# A nanobody against a Vibrio DUF3019 domain-containing protein

The target is a DUF3019 domain-containing protein from Vibrio.

Target sequence: MKHKLFIALGLSLFGTAAMAQSLPPASIQSLGCDQATNRCSLTLNLEQVGPAECTANQITWESDSEQGKLAVALLSSAMMTNHQVEIELSNACYNALPELASFNVLARKSVK

Starting nanobody, numbered sequentially along the chain: EVQLVESGGGLVQPGGSLRLSCTTSTSLSSLLLVGWYRQAPGKQRELVASIVLESIIIYADSMKGRFTISRDNARNTVFLEMNNLTTEDTAVYYCNALRLTSSGQIIFYWGQGTQVTVSS

Folding the sequences together gives this model.
């Protein structure tokens, strides 16, 4: 059975406040985890992203759940194979970093 | 350290089948991802199939329906069954794995590869 990551679209209600944010296709520049805190983070080739309380170019998520481990595996593989990703951020912050809500791994562009 | 050893490659005629095996030196359940990539002459290494978190199976679109990935946890072995092969499937096939260590390192492991040649 093929398993695909679902895509969640953030809804902006009533104005310009970014409670959730869908990012454009981007490349992962780095990814790392700290198993002592059960947190992972990544950087993109985008400038700053996220809500005003935690605008950064790093994105974080909890790594010890099944969903967090899946994110580690798929996003690490995307980085190593030069796939772009589309990331949706939640409205949550952790240590001044925006929180990952969902993502897609995109097919590589053809070099032909 | 995780060692990956591929076997099962060889010469096959178009329309034929092959089964590749990859034996790992550690339990498959300790790996976040195991899978197969291939690299044809003059092309980039490309995904063929992978198993993520023991049960989520991903195929490259061009292999869907012809190739089947599976695993045998008791033997620490991942398989790739390839059916209805064409000359376009000629490549070196690599087993790979991903491990997340207790210190948070993300480590990719690659086998040495096994040659598959589809030729009449």
């Amino acid at each position: 059975m093929k398993h695909k990551l679902f895509i969640a679209l953030g809804l902006s209600l009533f104005g310009t406040a970014a409670m959730a944010q869908s990012l454009p296709p981007a490349s992962i520049q780095s990814l790392g985890c700290d198993q002592a805190t059960n947190r992972c983070s990544l950087t993109l080739n985008l400038e700053q992203v996220g809500p005003a309380e935690c605008t950064a170019n790093q994105i974080t998520w909890e790594s010890d759940s099944e969903q967090g481990k899946l994110a580690v595996a798929l996003l690490s593989s995307a980085m190593m194979t030069n796939h772009q990703v589309e990331i949706e951020l939640s409205n949550a912050c952790y240590n001044a970093l925006p929180e990952l809500a969902s993502f897609n791994v995109l097919a590589r562009k053809s070099v032909k | 350290e995780v060692q990956l050893v591929e076997s099962g490659g060889g010469l096959v005629q178009p329309g034929g089948s092959l089964r590749l095996s990859c034996t790992t030196s550690t339990s498959l359940s300790s790996l976040l991802l195991v899978g197969w990539y291939r690299q044809a002459p003059g092309k980039q290494r490309e995904l063929v199939a992978s198993i993520v978190l023991e049960s989520i199976i991903i195929y490259a679109d061009s292999m869907k329906g012809r190739f089947t990935i599976s695993r045998d946890n008791a033997r620490n072995t991942v398989f790739l069954e390839m059916n209805n092969l064409t000359t376009e499937d000629t490549a070196v096939y690599y087993c790979n794995a991903l491990r997340l260590t207790s210190s948070g390192q993300i480590i990719f492991y690659w086998g040495q590869g096994t040659q598959v040649t589809v030729s009449s």

Nothing here is measured in a lab: every structure and every effect on binding is a computed prediction.

## Around CDR2 and CDR3

We begin with Y59D, in the binder's CDR2, which appears inconsequential for predicted binding. Neither tyrosine nor aspartate makes steady contact with the target, so the starting design remains our incumbent, the best design so far.

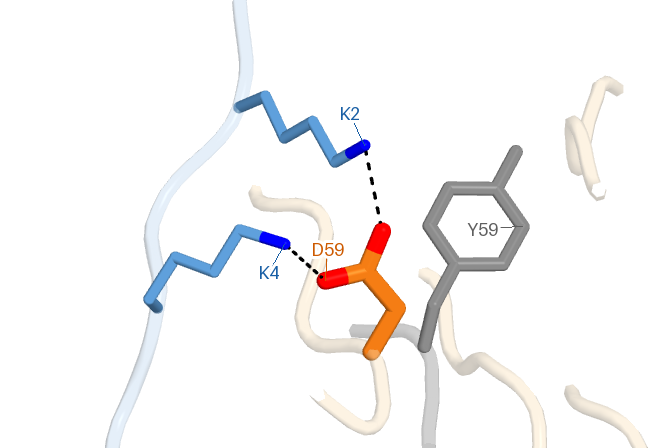
Y59D with target K2 and K4, showing the old side chain in gray, the new one in orange and the target's residues in blue. Only one of the repeated predictions is pictured each time, with dashes for its possible hydrogen bonds; the text goes by what most predictions agree on, which may be fewer bonds.

Next come I57V in CDR2 and S102I in CDR3, a pair predicted to be binding-neutral. Position 57 has no lasting contact with either side chain, and isoleucine at 102 only grazes target Q35, just as serine does. We keep neither edit.

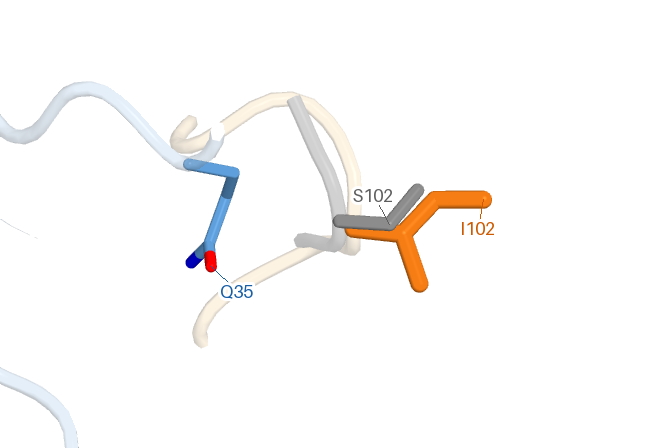
S102I with target Q35.

The variant with L33M in CDR1 and L53D in CDR2 is predicted to show weaker binding than the incumbent. Binder L33 only brushes target A73 and S77, but L53 rests against E66, K69 and L70 in a helical stretch. The variant cannot be placed reliably on the target, so we have no new contacts to read. Aspartate near E66 could be repelled, though the two edits cannot be separated.

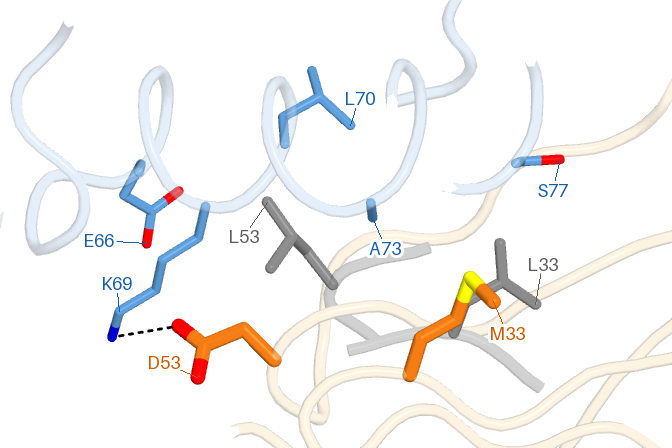
L53D and L33M with target E66, K69, L70, A73 and S77.

Now take L53W alone. There is reason to expect that it makes binding weaker, and again no dependable complex emerges. Tryptophan is hydrophobic too, so hydrophobicity is evidently not enough. I infer that leucine's size and shape suit the surface formed by target L70 and the stems of E66 and K69.

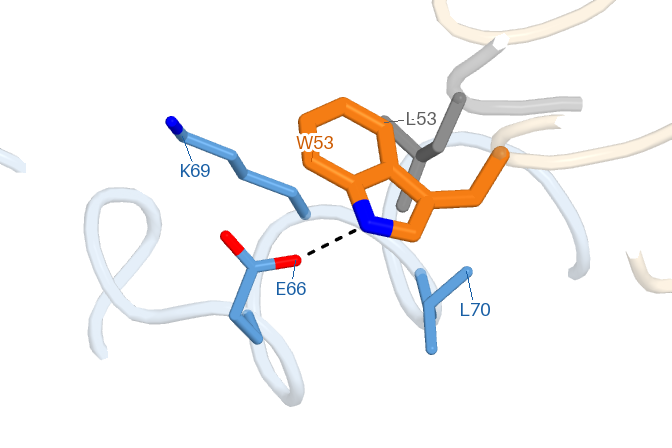
L53W with target E66, K69 and L70.

Over in CDR3, we have L100D. Versus the incumbent, it is predicted to bind worse. The leucine lies against target C33, while the aspartate variant finds no convincing position. Pressing a carboxylate onto that nonpolar spot would probably cost it water with little in return.

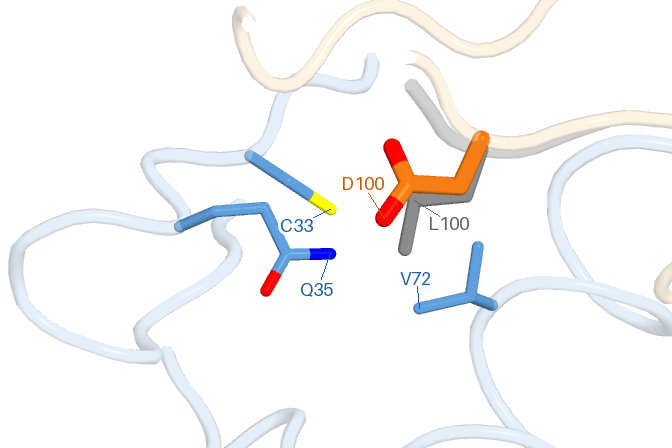
L100D, laid onto the earlier design's pose, with target C33, Q35 and V72.

Once L53I, I56S and T101S are introduced together, the modelled interaction weakens. In the incumbent, L53 and I56 both lean on target L70, and T101 skims Q35. The variant's placement is uncertain. Reshaping one L70 partner and making the other small and polar may explain the loss, but no single edit can be blamed.

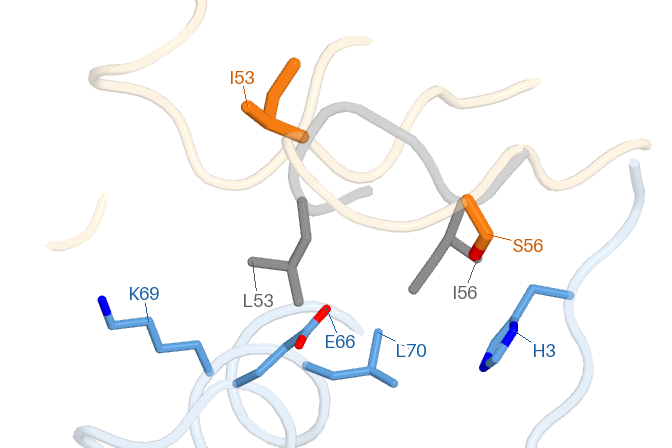
L53I and I56S, laid onto the earlier design's pose, with target H3, E66, K69 and L70.

## CDR3 and its neighbours on the target's strands and helices

G104K, in CDR3, appears strongly beneficial to predicted binding. Glycine hardly reaches target C33 and Q35. Lysine lies along C33, D34, Q35 and N38, and forms a salt bridge with D64. Notice how both parts of the side chain seem to work: the long stem supplies packing, and the positive tip meets an acidic patch. This design becomes the incumbent.

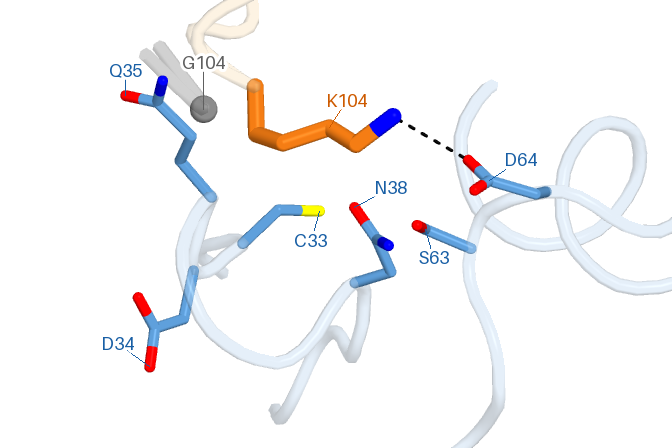
G104K with target C33, D34, Q35, N38, S63 and D64.

The combination of L98V, L100F and K104S is a large predicted loss for binding. In our new incumbent, L98 sits against target A73 and L100 against V72. The edits shrink one leucine, enlarge the other and remove the lysine that reaches D64, leaving no trustworthy arrangement. Serine has neither lysine's length nor its charge, but any of the three edits could contribute.

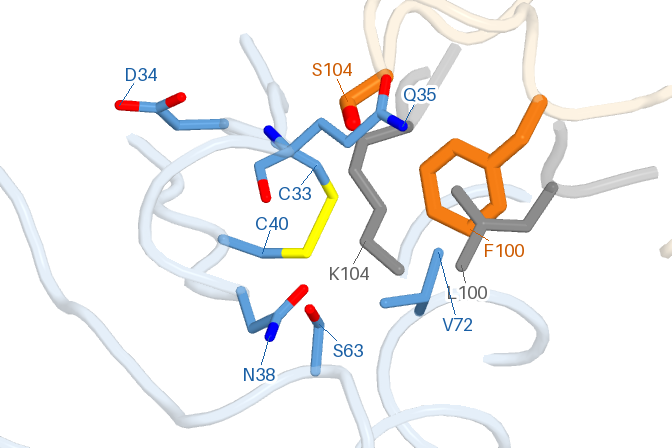
K104S and L100F with target C33, D34, Q35, N38, C40, S63 and V72.

The variant with V52S and L100D is expected to show much weaker binding than the incumbent. V52 contacts target L70 and L100 contacts V72, so two nonpolar contacts receive polar replacements, and the complex is no longer well defined. L100D is already unfavorable alone, which leaves the share of V52S unknown.

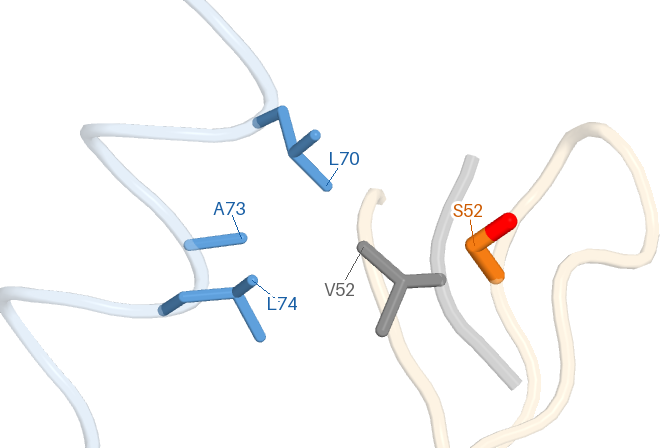
V52S, laid onto the earlier design's pose, with target L70, A73 and L74.

Further along CDR3 is F108P, and there is reason to expect that it makes binding far weaker. The phenylalanine ring covers target S76, S77 and M80, whereas the proline variant has no reliable binding position. Proline gives up that broad surface and also constrains the backbone, and either change could matter.

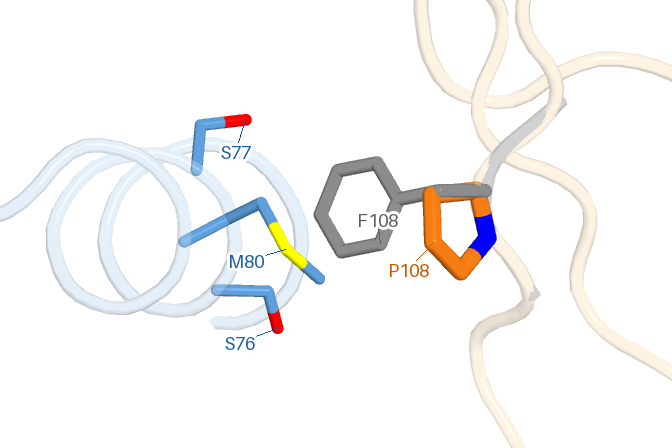
F108P with target S76, S77 and M80.

Now consider L33K with K104G. Versus the incumbent, this design is predicted to bind much worse, and its placement is unresolved. L33 here nestles against target A73, an awkward neighbour for a charge, and glycine at 104 cannot reach D64. Both are plausible costs.

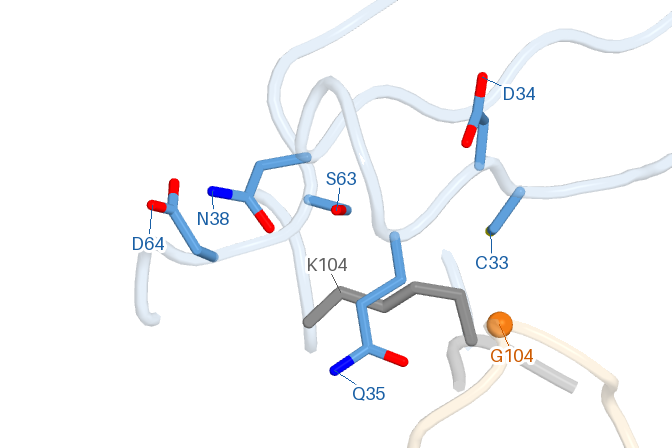
K104G with target C33, D34, Q35, N38, S63 and D64.

## The rim and the center of the interface

Once S30D, S55R and R99E are introduced, one in each CDR, the modelled interaction strengthens. Positions 30 and 99 have no steady target contact before or after. S55 has none either, but R55 forms a salt bridge with target E66. Elsewhere, binder L100 and I106 gain packing against C33, and W110 against M80. The arginine is the most visible explanation, although it is never tested alone. All three edits join the incumbent.

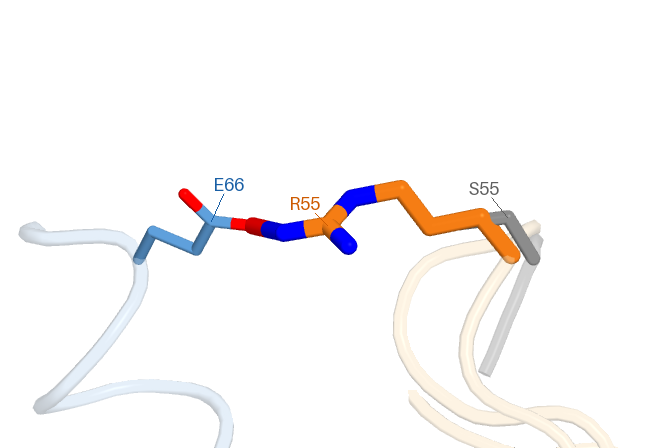
S55R with target E66.

K104G paired with F108N appears strongly detrimental to predicted binding. It removes both the lysine at the acidic patch and the ring over target S76, S77 and M80, and no credible complex remains. Since asparagine is small and polar, the result fits a need for a broad nonpolar surface at 108, without isolating it.

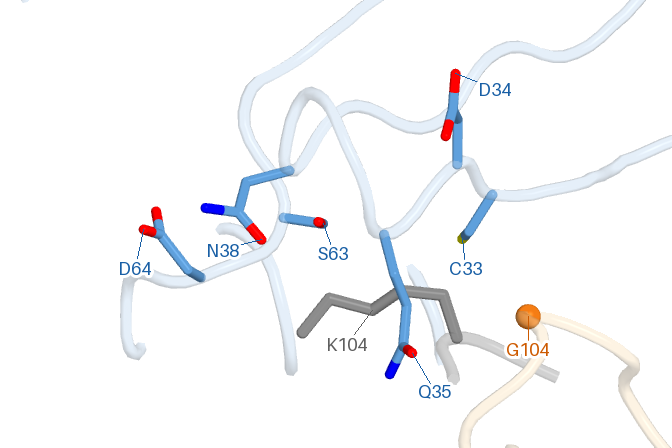
K104G with target C33, D34, Q35, N38, S63 and D64.

The set of L33V, S103R and I106V is a predicted loss for binding. V33 keeps the contact with target A73, and R103 packs against Q35, which serine only grazes. But where I106 presses on target C33 and V72, the shorter valine merely brushes them, along with target L31 and S76. Binder I56 also loses its contact with L70. My reading is that looser hydrophobic packing outweighs the added contact at the edge.

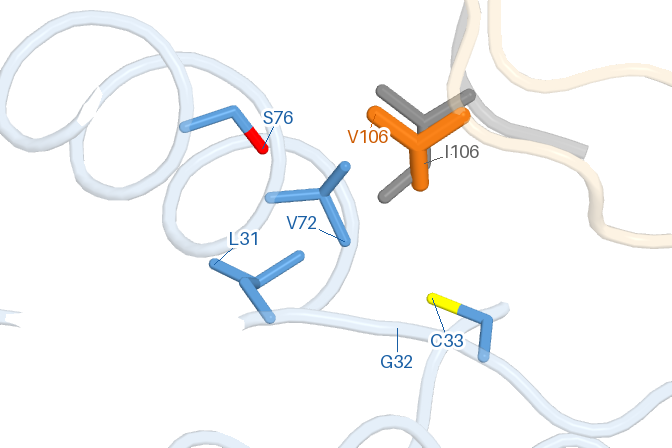
I106V with target L31, G32, C33, V72 and S76.

The variant with binder L31F in CDR1 and N96T at the base of CDR3 is predicted to show stronger binding than the incumbent. Neither position has steady contact with the target, before or after, so direct contacts do not explain this. Framework Y37 gains a hydrogen bond to target S77 while F108 loses its packing there, suggesting an indirect shift in how the binder sits. Both edits are carried forward.

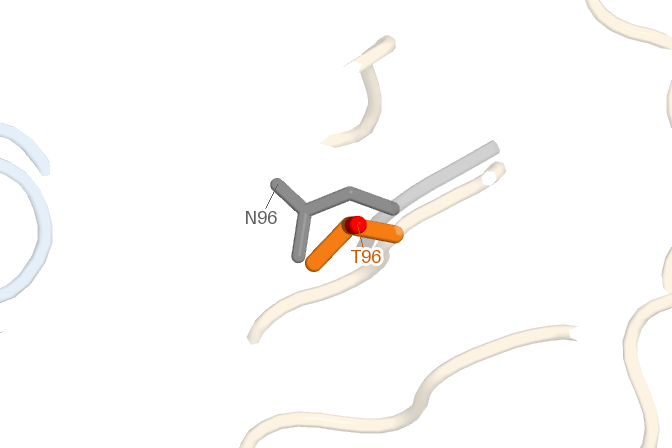
N96T, with no target residue close enough to be drawn.

Next we combine V52I, T96N and K104G. There is reason to expect that they make binding far weaker. Isoleucine settles against target L70, A73 and L74, which valine now touches only lightly. Glycine, however, gives up the D64 salt bridge and only skims C33 and Q35. N96, like T96, makes no steady contact, yet the hydrogen bond from binder Y37 to target S77 disappears.

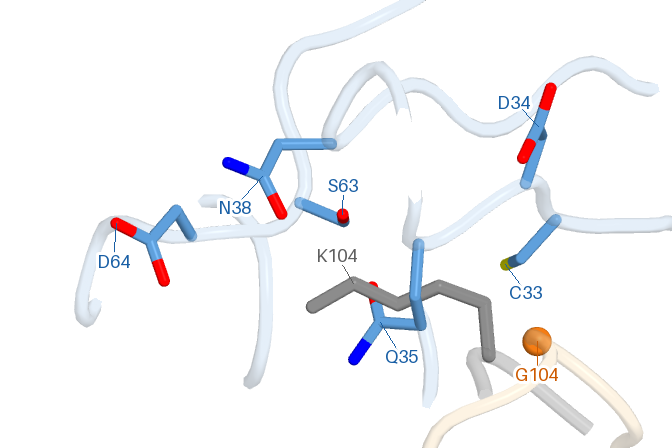
K104G with target C33, D34, Q35, N38, S63 and D64.

Now take V52I and K104G with T96 left in place. Versus the incumbent, this design is predicted to bind worse, though less severely than the previous one. I52 again packs against target L70, A73 and L74, and G104 again makes only glancing contact. Binder L32 gains A73, while L53 loses L70. The extra packing apparently cannot replace the lysine. And because these two designs differ only at 96, threonine seems to help in this background, perhaps by supporting the Y37 hydrogen bond, which survives here.

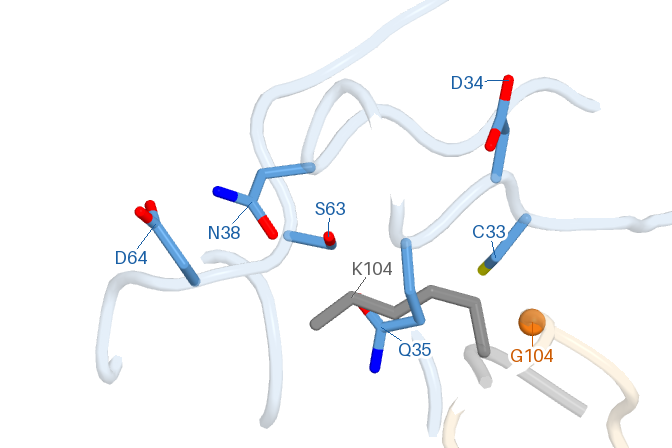
K104G with target C33, D34, Q35, N38, S63 and D64.

## The interface as a whole

The best design overall carries S30D, L31F, S55R, N96T, R99E and G104K. It is predicted to bind far better than the start, with a confidently modelled interface.

Final sequence: EVQLVESGGGLVQPGGSLRLSCTTSTSLSDFLLVGWYRQAPGKQRELVASIVLERIIIYADSMKGRFTISRDNARNTVFLEMNNLTTEDTAVYYCTALELTSSKQIIFYWGQGTQVTVSS

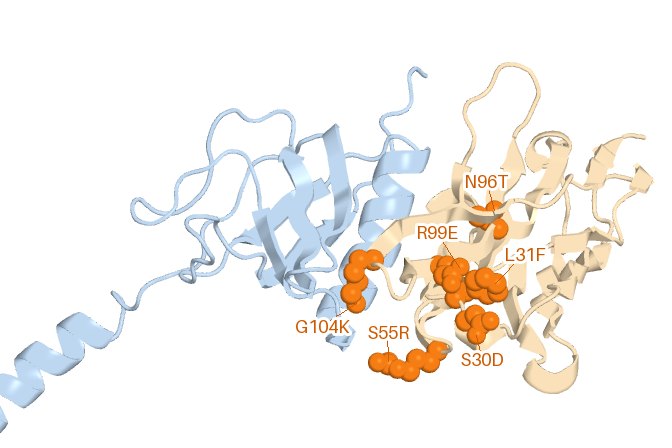
The whole final complex, with the target in pale blue, the binder in pale orange and the side chains that differ from the start as orange spheres.

So what does this target want? The predictions favor long, positive side chains facing its acidic residues. The clearest case is binder K104, which runs along target C33 to Q35 and reaches D64. R55, opposite target E66, follows the same logic on less direct evidence.

They also favor well-fitted hydrophobic side chains: L53 against target E66 and L70, L100 against C33, I106 against C33 and V72, and F108 over S76 and M80. Binder L32, L33, I58 and W110 extend this packing along the helical surface. The framework adds polar contacts, with Y37 bonding to target S77, and Q44, the R45 backbone and E46 engaging target R108. Threonine at binder position 96 seems to help indirectly.

What the predictions argue against is tryptophan at binder position 53, aspartate at 100, proline at 108 and glycine at 104. With less certainty, since those edits come in groups, they also discourage shortening I106 or putting polar residues into the hydrophobic contacts. The edits tried at 57, 59 and 102 make little predicted difference.